The target is large ribosomal subunit protein mL49 from Tigriopus californicus.

Target sequence: MLPVYIHHNIKSQVMRTKVARVDGDLFALRDDLKKFLFERYQMDFISQVGEVYGKVIFRGDFEQDFKEFLIAKGF

Starting antibody Fv, numbered sequentially along each chain: VH: EVKLEESGGGLVQPGGSMKLSCAASGFNFSHFYHDWVRQSPEKGLEWVAEIKSKSQNYAIHYAESVKGRFTVSRDDSKSSVYLQMNSLRAEDTGIYYCSGNYLQYWGQGTLVTVSA VL: QVVLTQSPGIMSASPGEKVTITCSASSSVDEIYWFQQKPGTSPKLWIYSTSNLASGVPARFRGSGSGTSYSLTISRMEAEDAATYYCQQEDGYPWTFGGGTKLEIK

A model of the two together, with the target as the first chain:
């Protein structure tokens, strides 16, 4: 199972897509994901790095997009 | 480059109607939520309405102050969002902004003046 | 609905001064967003998810806080930082903004 999941705030219905259990450079992964999304959507999406918990988090619904990205990278 | 451009503002009498448009370009419009936010000297910034994407069944939310009077809609084939405003009141006066992706991108705004 | 109260409403700072603007929420929120607005322009996302600088925002800006208490800090005031700053929450509908803090340069 790929380490990509969505947290959905029920009240505001804001969705965040998280990539967890990331070994290596979290900022490099975040940058790669930003570039990947920019190629698809022509937008620079809000993101953050949770260094303590090893997560990269994007605001929006990118679950399928990030699963495809990770599969293409051999995960 | 992401662009959002509002149009349709102007002067209208209380009780009147007006339709605002927001044309989007430079991005995959159909994937994103869009919001209307207005600004006045008296109330500052006030969120008005949101319409979600197709993946969220185009769900709509309104501020209580406009519910029943305003209708938000979108046409993904035209990359456009609309705000139909009915039964306008003086307190609806302000600059109306169209925004995309949870208030990340904003247009230049269009002025709506509700005055006798 | 969550009410955001900003303090101060207006302030002035000399070049090089440290500036702190606060945003108090009527109930706990997960995070706060900050917008900068200059006269005649639309608001610009400035700080997202409490502490992350938007693209192009100078490193002298910092966001912090949790629960009901949040702040925006400028380590050294510059003339270009003069603007109105709004905090915003999206923890629940309706999304709400603070009343704004107008920051002027001395």
């Amino acid at each position: 199972m790929l380490p990509v999941y969505i947290h959905h705030n029920i009240k505001s219905q804001v969705m965040r897509t998280k990539v967890a259990r990331v070994d290596g450079d979290l900022f490099a992964l975040r940058d790669d994901l930003k570039k990947f999304l920019f190629e698809r959507y022509q937008m620079d999406f809000i993101s953050q790095v949770g260094e303590v918990y090893g997560k990269v988090i994007f605001r929006g619904d990118f679950e399928q997009d990030f699963k495809e990205f990770l599969i293409a990278k051999g995960f | 480059e992401v662009k959002l451009e509002e149009s349709g503002g102007g002067l209208v009498q209380p009780g009147g109607s007006m339709k605002l448009s927001c044309a989007a370009s430079g991005f995959n419009f159909s994937h994103f939520y869009h919001d209307w936010v207005r600004q006045s000297p008296e109330k500052g910034l006030e969120w008005v309405a949101e319409i979600k994407s197709k993946s969220q069944n185009y769900a709509i939310h309104y501020a209580e102050s406009v519910k029943g009077r305003f209708t938000v809609s979108r046409d993904d084939s035209k990359s456009s969002v609309y705000l139909q405003m009915n039964s306008l009141r003086a307190e609806d006066t302000g600059i109306y902004y169209c925004s995309g992706n949870y208030l990340q991108y904003w247009g230049q705004g269009t002025l709506v003046t509700v005055s006798a | 609905q969550v009410v955001l109260t900003q303090s101060p409403g207006i302030m002035s700072a000399s070049p090089g001064e440290k500036v702190t603007i606060t945003c108090s929420a009527s109930s706990s929120v997960d995070e706060i967003y900050w917008f900068q607005q200059k006269p005649g322009t639309s608001p610009k996302l400035w700080i997202y998810s409490t502490s992350n600088l938007a693209s192009g925002v100078p490193a002298r800006f910092r966001g912090s806080g949790s629960g009901t208490s949040y702040s925006l800090t400028i380590s050294r005031m510059e003339a270009e930082d003069a603007a109105t700053y709004y905090c915003q929450q999206e923890d629940g509908y309706p999304w709400t903004f603070g009343g704004g803090t107008k920051l002027e340069i001395k």

All structures and binding effects here are computed, so however believable they seem, none has been measured.

What follows from changing heavy His31 to Glu in CDR-H1 and heavy Gln56 to Asn in CDR-H2?

Prediction: The pair is deleterious, and the starting design remains the incumbent, or best so far. His31 rests against the target's helical Tyr41, and Gln56 against its Met15. The variant cannot be placed reliably on the target, so its new contacts are unknown.

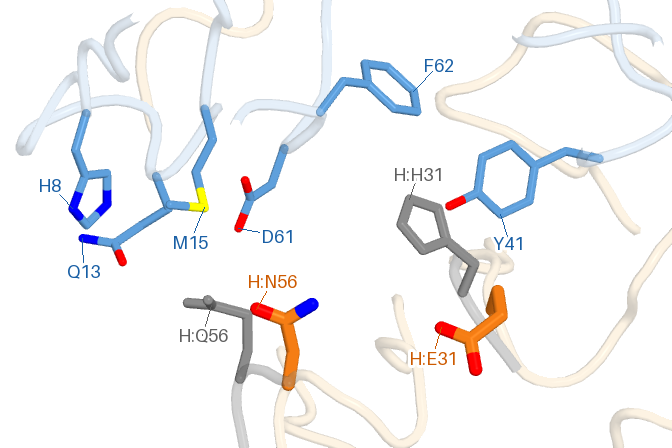
Heavy His31 to Glu and Gln56 to Asn near Tyr41 and Met15, with old side chains gray, new ones orange and target residues blue. The close-ups each come from a single predicted structure, whose polar contacts are dashed; the text counts only contacts that most of the models share.

How does the incumbent respond to heavy Phe27 to Asn (CDR-H1) with light Asp91 to Gln (CDR-L3)?

Prediction: This step is roughly neutral and is not kept. Phe27 lies against the target's Met43, whereas Asn instead meets Tyr41 and hydrogen bonds to the Arg40 backbone, perhaps an even trade. Light position 91 only grazes the target's Lys11–Ser12 loop either way.

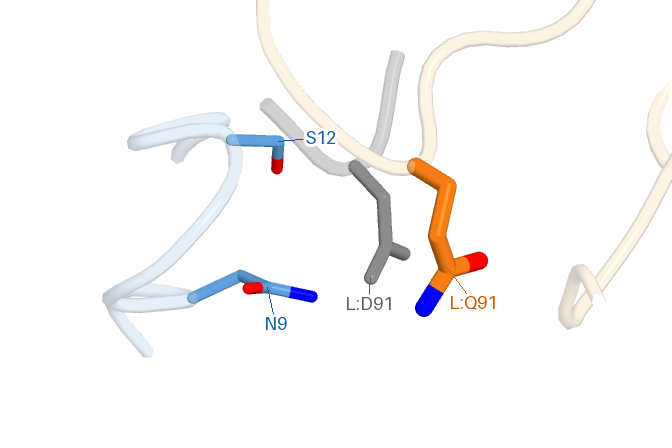
Light Asp91 to Gln beside the target's Asn9 and Ser12.

What if heavy His31 to Asn, Gln56 to Asn and Tyr102 to Ser accompany light Asp91 to Asn?

Prediction: The set is deleterious and is dropped, with no dependable model of the complex. Heavy Tyr102, in CDR-H3, normally lies against the target's strand residues Val14 and Arg59. Serine is probably too small to cover that surface, although the other changes may contribute.

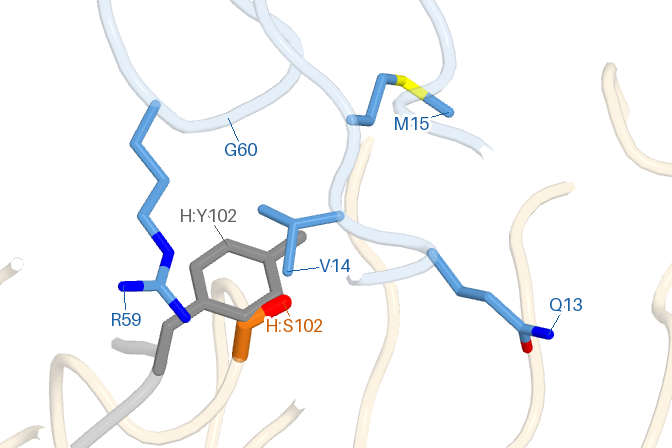
Heavy Tyr102 to Ser near the target's Val14, Met15 and Arg59.

What comes of heavy Asn28 to Ile, His31 to Asn and Gln104 to Glu, plus light Ile32 to Met?

Prediction: The result is deleterious, so the incumbent stands. Heavy Asn28 and His31 both touch the target's Tyr41, while light Ile32 has no lasting contact. Heavy Gln104 hydrogen bonds to the backbone of the target's Asp44, where an added negative charge could be repelled, but the variant's placement is too uncertain to tell.

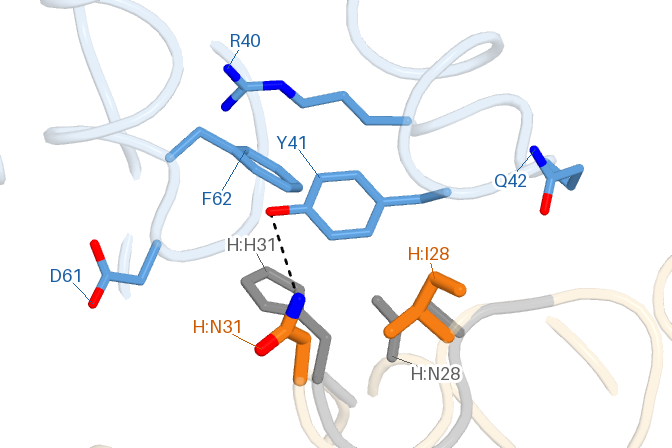
Heavy His31 to Asn and Asn28 to Ile around the target's Arg40, Tyr41 and Gln42.

How do heavy Tyr102 to Phe and light Tyr48 to Lys, a framework change, fare together?

Prediction: They are deleterious and are discarded, and no trustworthy binding arrangement emerges. Light Tyr48 covers the target's Ile46 and hydrogen bonds to the Ser47 backbone, a combination lysine may struggle to reproduce. Heavy Phe102 keeps the ring but lacks the hydroxyl.

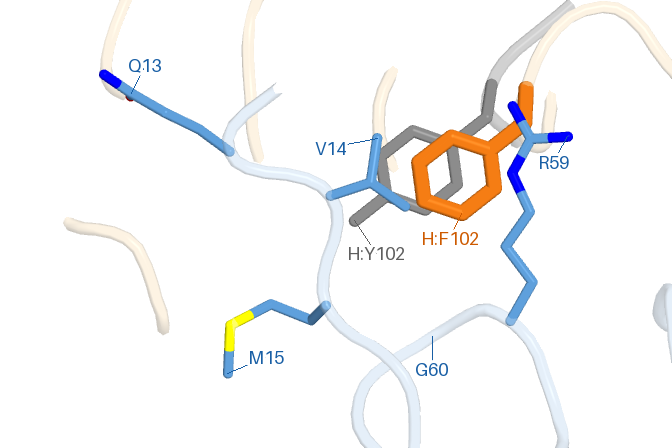
Heavy Tyr102 to Phe near the target's Val14, Met15 and Arg59.

What is the effect of heavy Gly26 to Ala, Gln56 to Leu and Asn101 to Lys, with light Ser49 to Ala?

Prediction: The effect is deleterious, and nothing carries forward. Heavy Gly26 and light Ser49 sit at the fringe, but heavy Asn101, in CDR-H3, presses on the target's Phe45. Lysine there could bring positive charge near the target's Arg59, a tentative explanation because the complex is not confidently modelled.

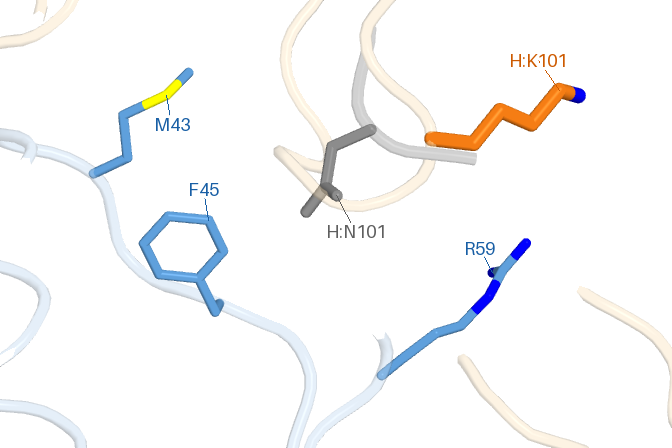
Heavy Asn101 to Lys near the target's Met43, Phe45 and Arg59.

What happens with heavy Asn28 to Trp and Phe32 to Trp, alongside light Asp30 to Tyr and Tyr48 to Val?

Prediction: This combination is deleterious and is set aside, without a reliable structure. Heavy Phe32, in CDR-H1, already meets the target's Tyr41, Met43 and Phe45, so tryptophans here and at 28 may crowd the patch. Light Val48 cannot supply tyrosine's hydroxyl, while light Asp30 only skims the target's Asn9.

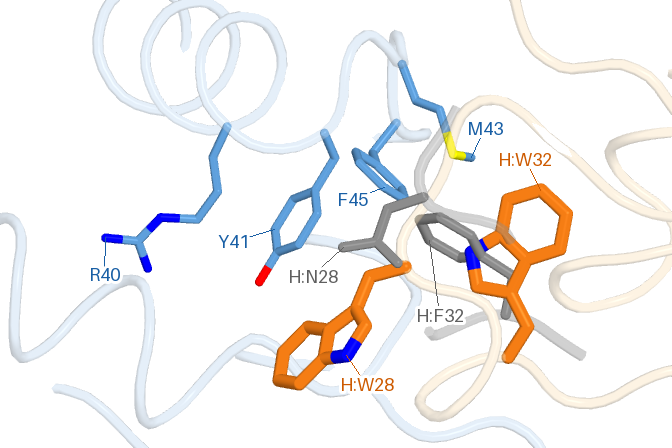
Heavy Phe32 to Trp and Asn28 to Trp by the target's Tyr41, Met43 and Phe45.

Where does heavy Gln56 to Tyr, paired with light Tyr93 to Leu in CDR-L3, lead?

Prediction: The pair is beneficial and becomes the incumbent. Heavy Tyr56 keeps the contact with the target's Met15 and reaches Asp61, its ring offering nonpolar surface and its hydroxyl a hydrogen bond. Light Tyr93 hardly engages the target, whereas Leu lies against Gln13 and forms a backbone hydrogen bond with Lys11. Heavy Tyr33 and Tyr102 also gain contacts with the target's Met15. Either change could drive the gain.

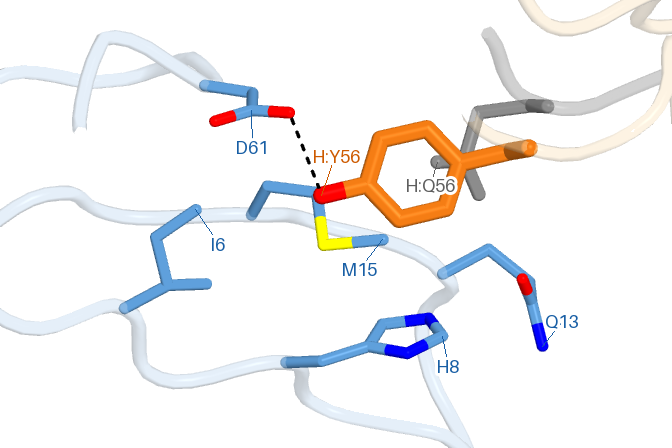
Heavy Gln56 to Tyr near the target's Gln13, Met15 and Asp61.

What about heavy Phe27 to Val and Phe32 to Met, with light Glu90 to Asp in CDR-L3?

Prediction: These changes are beneficial, and all are kept. Heavy Val27 and Met32 still touch the target's Met43, though position 32 loses its aromatic partners. Light Glu90 pairs with the target's Arg59; the shorter Asp pairs with Arg16, touches Val14 and hydrogen bonds through its backbone to Ser12. A better-seated acid may outweigh the lost packing.

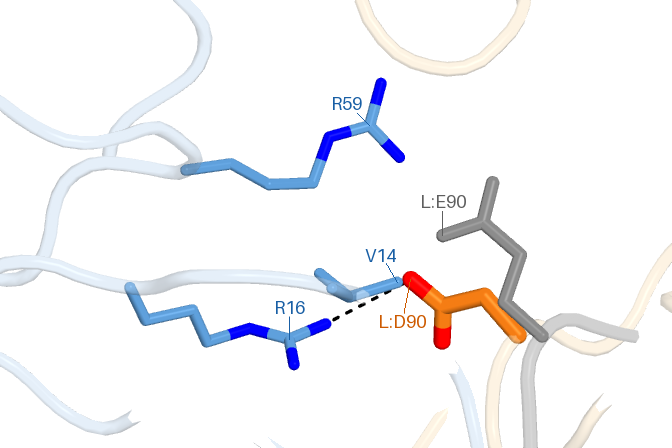
Light Glu90 to Asp among the target's Val14, Arg16 and Arg59.

How does the design take heavy Tyr33 to Phe and Tyr56 to Leu, plus light Asp90 to Asn and Asp91 to Leu?

Prediction: The step is strongly deleterious and is rejected. Light Asn90 retains the target's Val14 but, being uncharged, loses the Arg16 salt bridge. Heavy Leu56 keeps the target's Met15 but not Asp61, and heavy Phe33 moves from Met15 to Gly60. Light position 91 stays peripheral. The lost polar contacts are plausible causes.

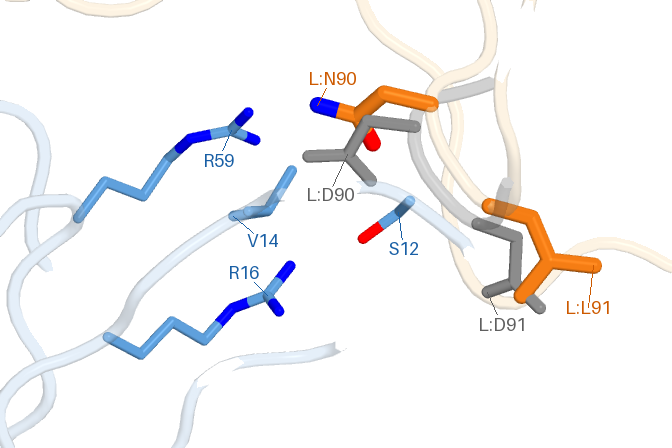
Light Asp90 to Asn and Asp91 to Leu near the target's Ser12, Val14 and Arg16.

What results from heavy His31 to Val with light Asp90 to His?

Prediction: A large deleterious effect leaves the incumbent in place. Heavy Val31 still meets the target's Tyr41, but light His90 forfeits the Arg16 salt bridge and only brushes Ser12, Val14 and Arg59. Heavy Tyr56 also releases the target's Asp61. A bulkier residue without negative charge seems ill suited to a site beside arginines.

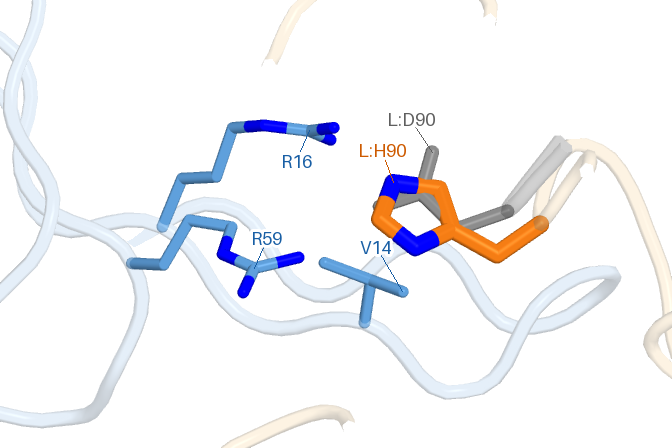
Light Asp90 to His near the target's Val14, Arg16 and Arg59.

What if heavy His31 to Met joins light Glu31 to Pro, Tyr33 to Lys and Asp90 to Glu?

Prediction: The outcome is severely deleterious, and none is retained. In CDR-L1, Pro31 loses the salt bridge to the target's Arg16, and Lys33 replaces hydrogen bonds to Arg16 and Arg59 with a positive charge near Arg59. Light Glu90 switches from the target's Arg16 to Arg59. Heavy Met31 adds contact with the target's Phe62, apparently too little to offset the poorer charge match.

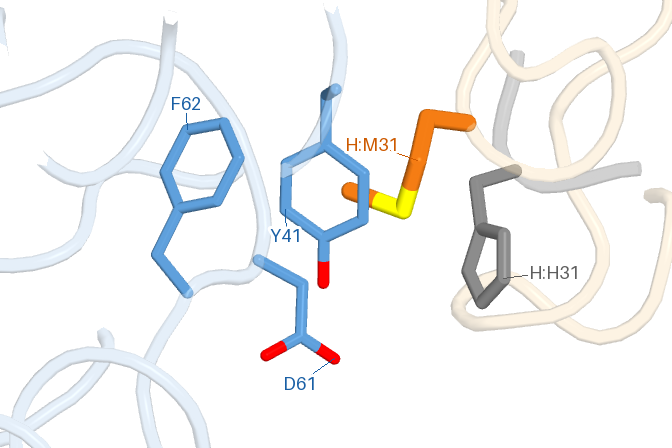
Heavy His31 to Met beside the target's Tyr41, Asp61 and Phe62.

How do heavy Asn28 to Ala and Asn101 to Glu compare with the incumbent?

Prediction: Together they are beneficial and are adopted. Heavy Ala28 stays against the target's Tyr41 and makes backbone hydrogen bonds to Tyr41 and Gln42, suggesting that a small side chain lets the loop settle closer. Heavy Glu101 keeps the target's Phe45 and its backbone bond to Arg59 but loses Met43, so its contacts show no obvious advantage.

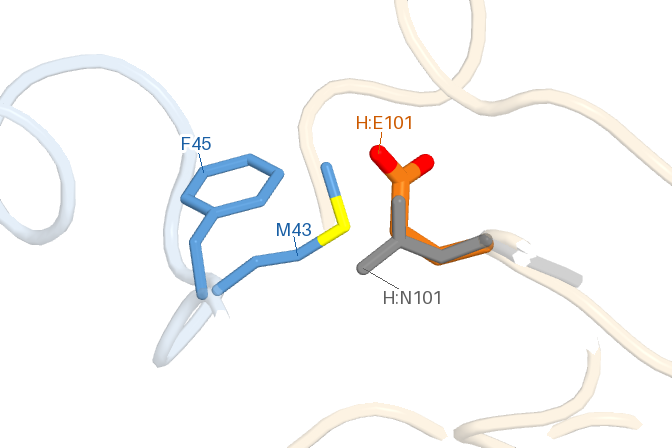
Heavy Asn101 to Glu near the target's Met43 and Phe45.

What do heavy Ser53 to Thr in CDR-H2 and light Ala54 to Met in CDR-L2 do?

Prediction: They prove beneficial, giving a new incumbent. Neither original residue steadily touches the target, nor does heavy Thr53. The longer, hydrophobic light Met54 reaches the target's Ile46 as light Leu45 lets go of it, and heavy Glu101 gains Met43. Better coverage of these nonpolar loop residues is a likely reason.

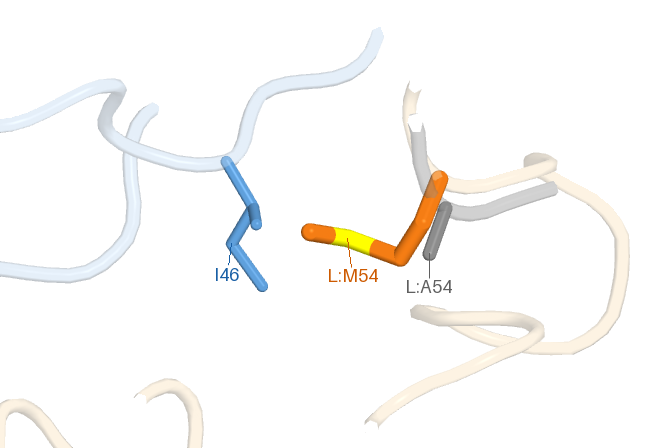
Light Ala54 to Met next to the target's Ile46.

What is expected of heavy Tyr102 to Ile combined with light Leu93 to Phe?

Prediction: The pair is markedly deleterious and goes no further. Heavy Ile102 still touches the target's Val14 and Arg59 but lacks the hydroxyl that bonds to the Met15 backbone. Light Phe93 keeps the target's Gln13 while losing Ser12 and the Lys11 backbone bond. Heavy Tyr33, Lys52 and Tyr56 lose contacts too, suggesting a wider loosening.

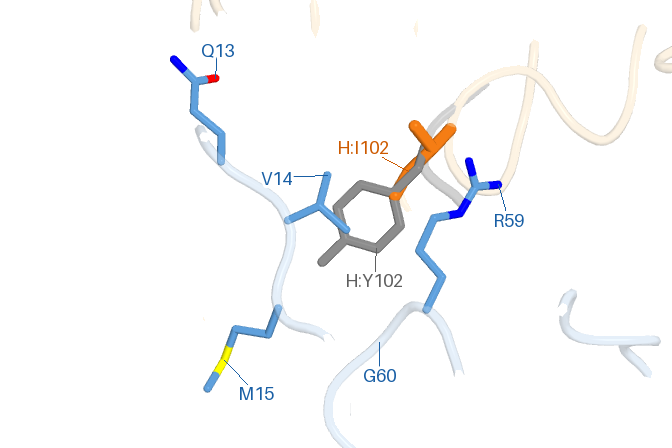
Heavy Tyr102 to Ile near the target's Val14, Met15 and Arg59.

What follows from heavy His34 to Met and Glu101 to Gln, with light Val29 to Leu and Gly92 to Asp?

Prediction: The group is beneficial and carries forward. Light Gly92, in CDR-L3, scarcely reaches the target, whereas Asp forms a salt bridge with Lys11, taking over from light Asp91. Heavy Gln101 preserves Glu's contacts, and heavy 34 and light 29 lack steady target contact before and after. A better-placed acid may help, but its share cannot be separated.

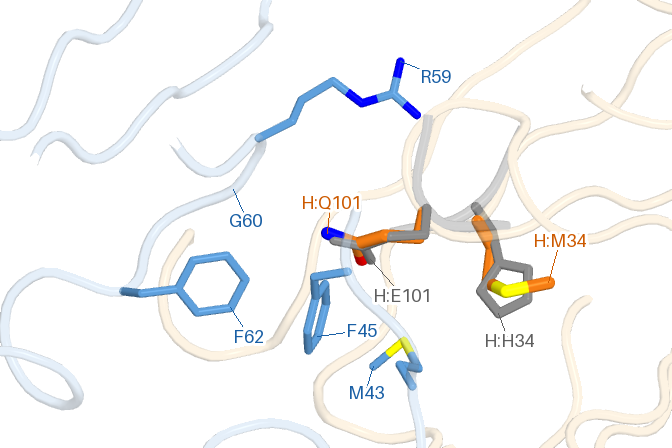
Heavy Glu101 to Gln and His34 to Met near the target's Met43, Phe45 and Arg59.

What happens on changing heavy Lys52 to Ile, in CDR-H2, and heavy Gln101 to Glu?

Prediction: This step is deleterious, and the incumbent holds. Lys52 lies along the target's Met15 and hydrogen bonds to the Gln13 backbone; the shorter, nonpolar Ile does neither. Light Tyr33 and Asp90 also lose the target's Arg59. Heavy Glu101 keeps Gln's contacts, making the missing lysine the likelier cause.

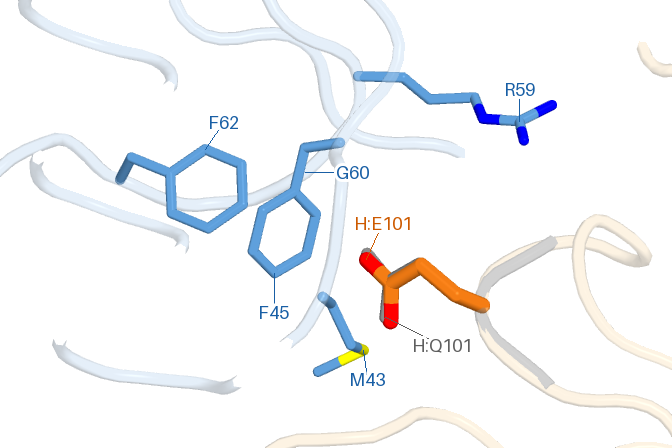
Heavy Gln101 to Glu near the target's Met43, Phe45 and Arg59.

How does the incumbent fare with heavy Val27 to Phe and light Leu93 to Tyr?

Prediction: Restoring these starting residues is deleterious, so neither is kept. Light Tyr93 matches Leu's contacts, and heavy Phe27 adds the target's Gln42 to Met43. However, heavy Ala28 loses its bond to the target's Gln42, heavy Lys52 leaves Met15, and light Tyr48 packs less against Ser47. The rings may displace neighbours, though the contacts explain this only partly.

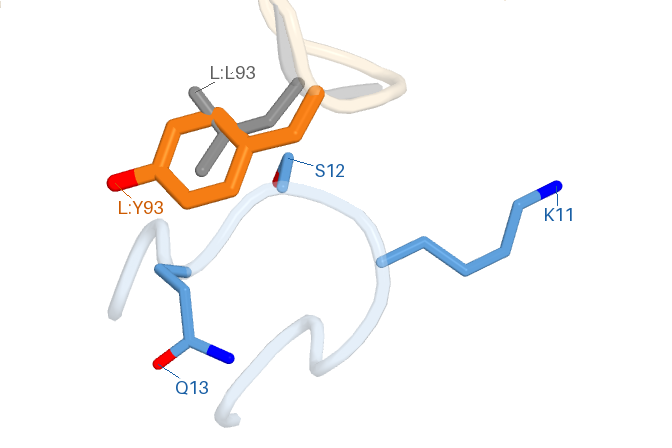
Light Leu93 to Tyr beside the target's Lys11, Ser12 and Gln13.

The best design overall is the incumbent bearing light Asp92, predicted to be far better than the start and modelled with a confident interface: VH: EVKLEESGGGLVQPGGSMKLSCAASGVAFSHMYMDWVRQSPEKGLEWVAEIKTKSYNYAIHYAESVKGRFTVSRDDSKSSVYLQMNSLRAEDTGIYYCSGQYLQYWGQGTLVTVSA VL: QVVLTQSPGIMSASPGEKVTITCSASSSLDEIYWFQQKPGTSPKLWIYSTSNLMSGVPARFRGSGSGTSYSLTISRMEAEDAATYYCQQDDDLPWTFGGGTKLEIK

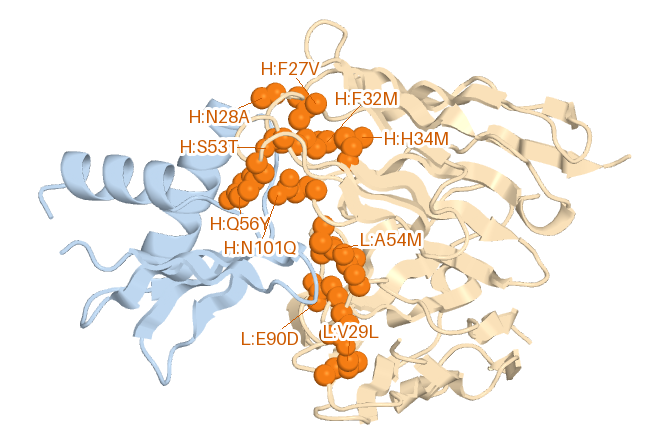
The whole final complex, with the target pale blue, the binder pale orange and side chains that differ from the start as orange spheres.

The predictions favor acidic and hydrogen-bonding light-chain residues opposite the target's positive charges: Glu31 and Tyr33 at Arg16, Asp90 at Arg16 and Arg59, and Asp92 at Lys11. Along the target's Gln13–Met15 strand, they favor side chains that combine packing with hydrogen bonding, namely heavy Lys52, Tyr102 and Tyr56, which also reaches Asp61, with light Leu93 alongside.

Around the target's Tyr41, Met43 and Phe45, the models prefer modestly sized heavy-chain residues: Val27, Ala28, Met32 and Gln101. Light Tyr48 and Met54 cover the target's Ile46, while heavy Gln104 and Tyr105 hydrogen bond to its Asp44 backbone.

The predictions disfavor removing the acid at light 90, placing lysine near the target's Arg59, adding tryptophans to CDR-H1, and replacing heavy Tyr102 or light Tyr48. Because every step combines changes, these preferences are inferred from patterns, and no single change is tested alone.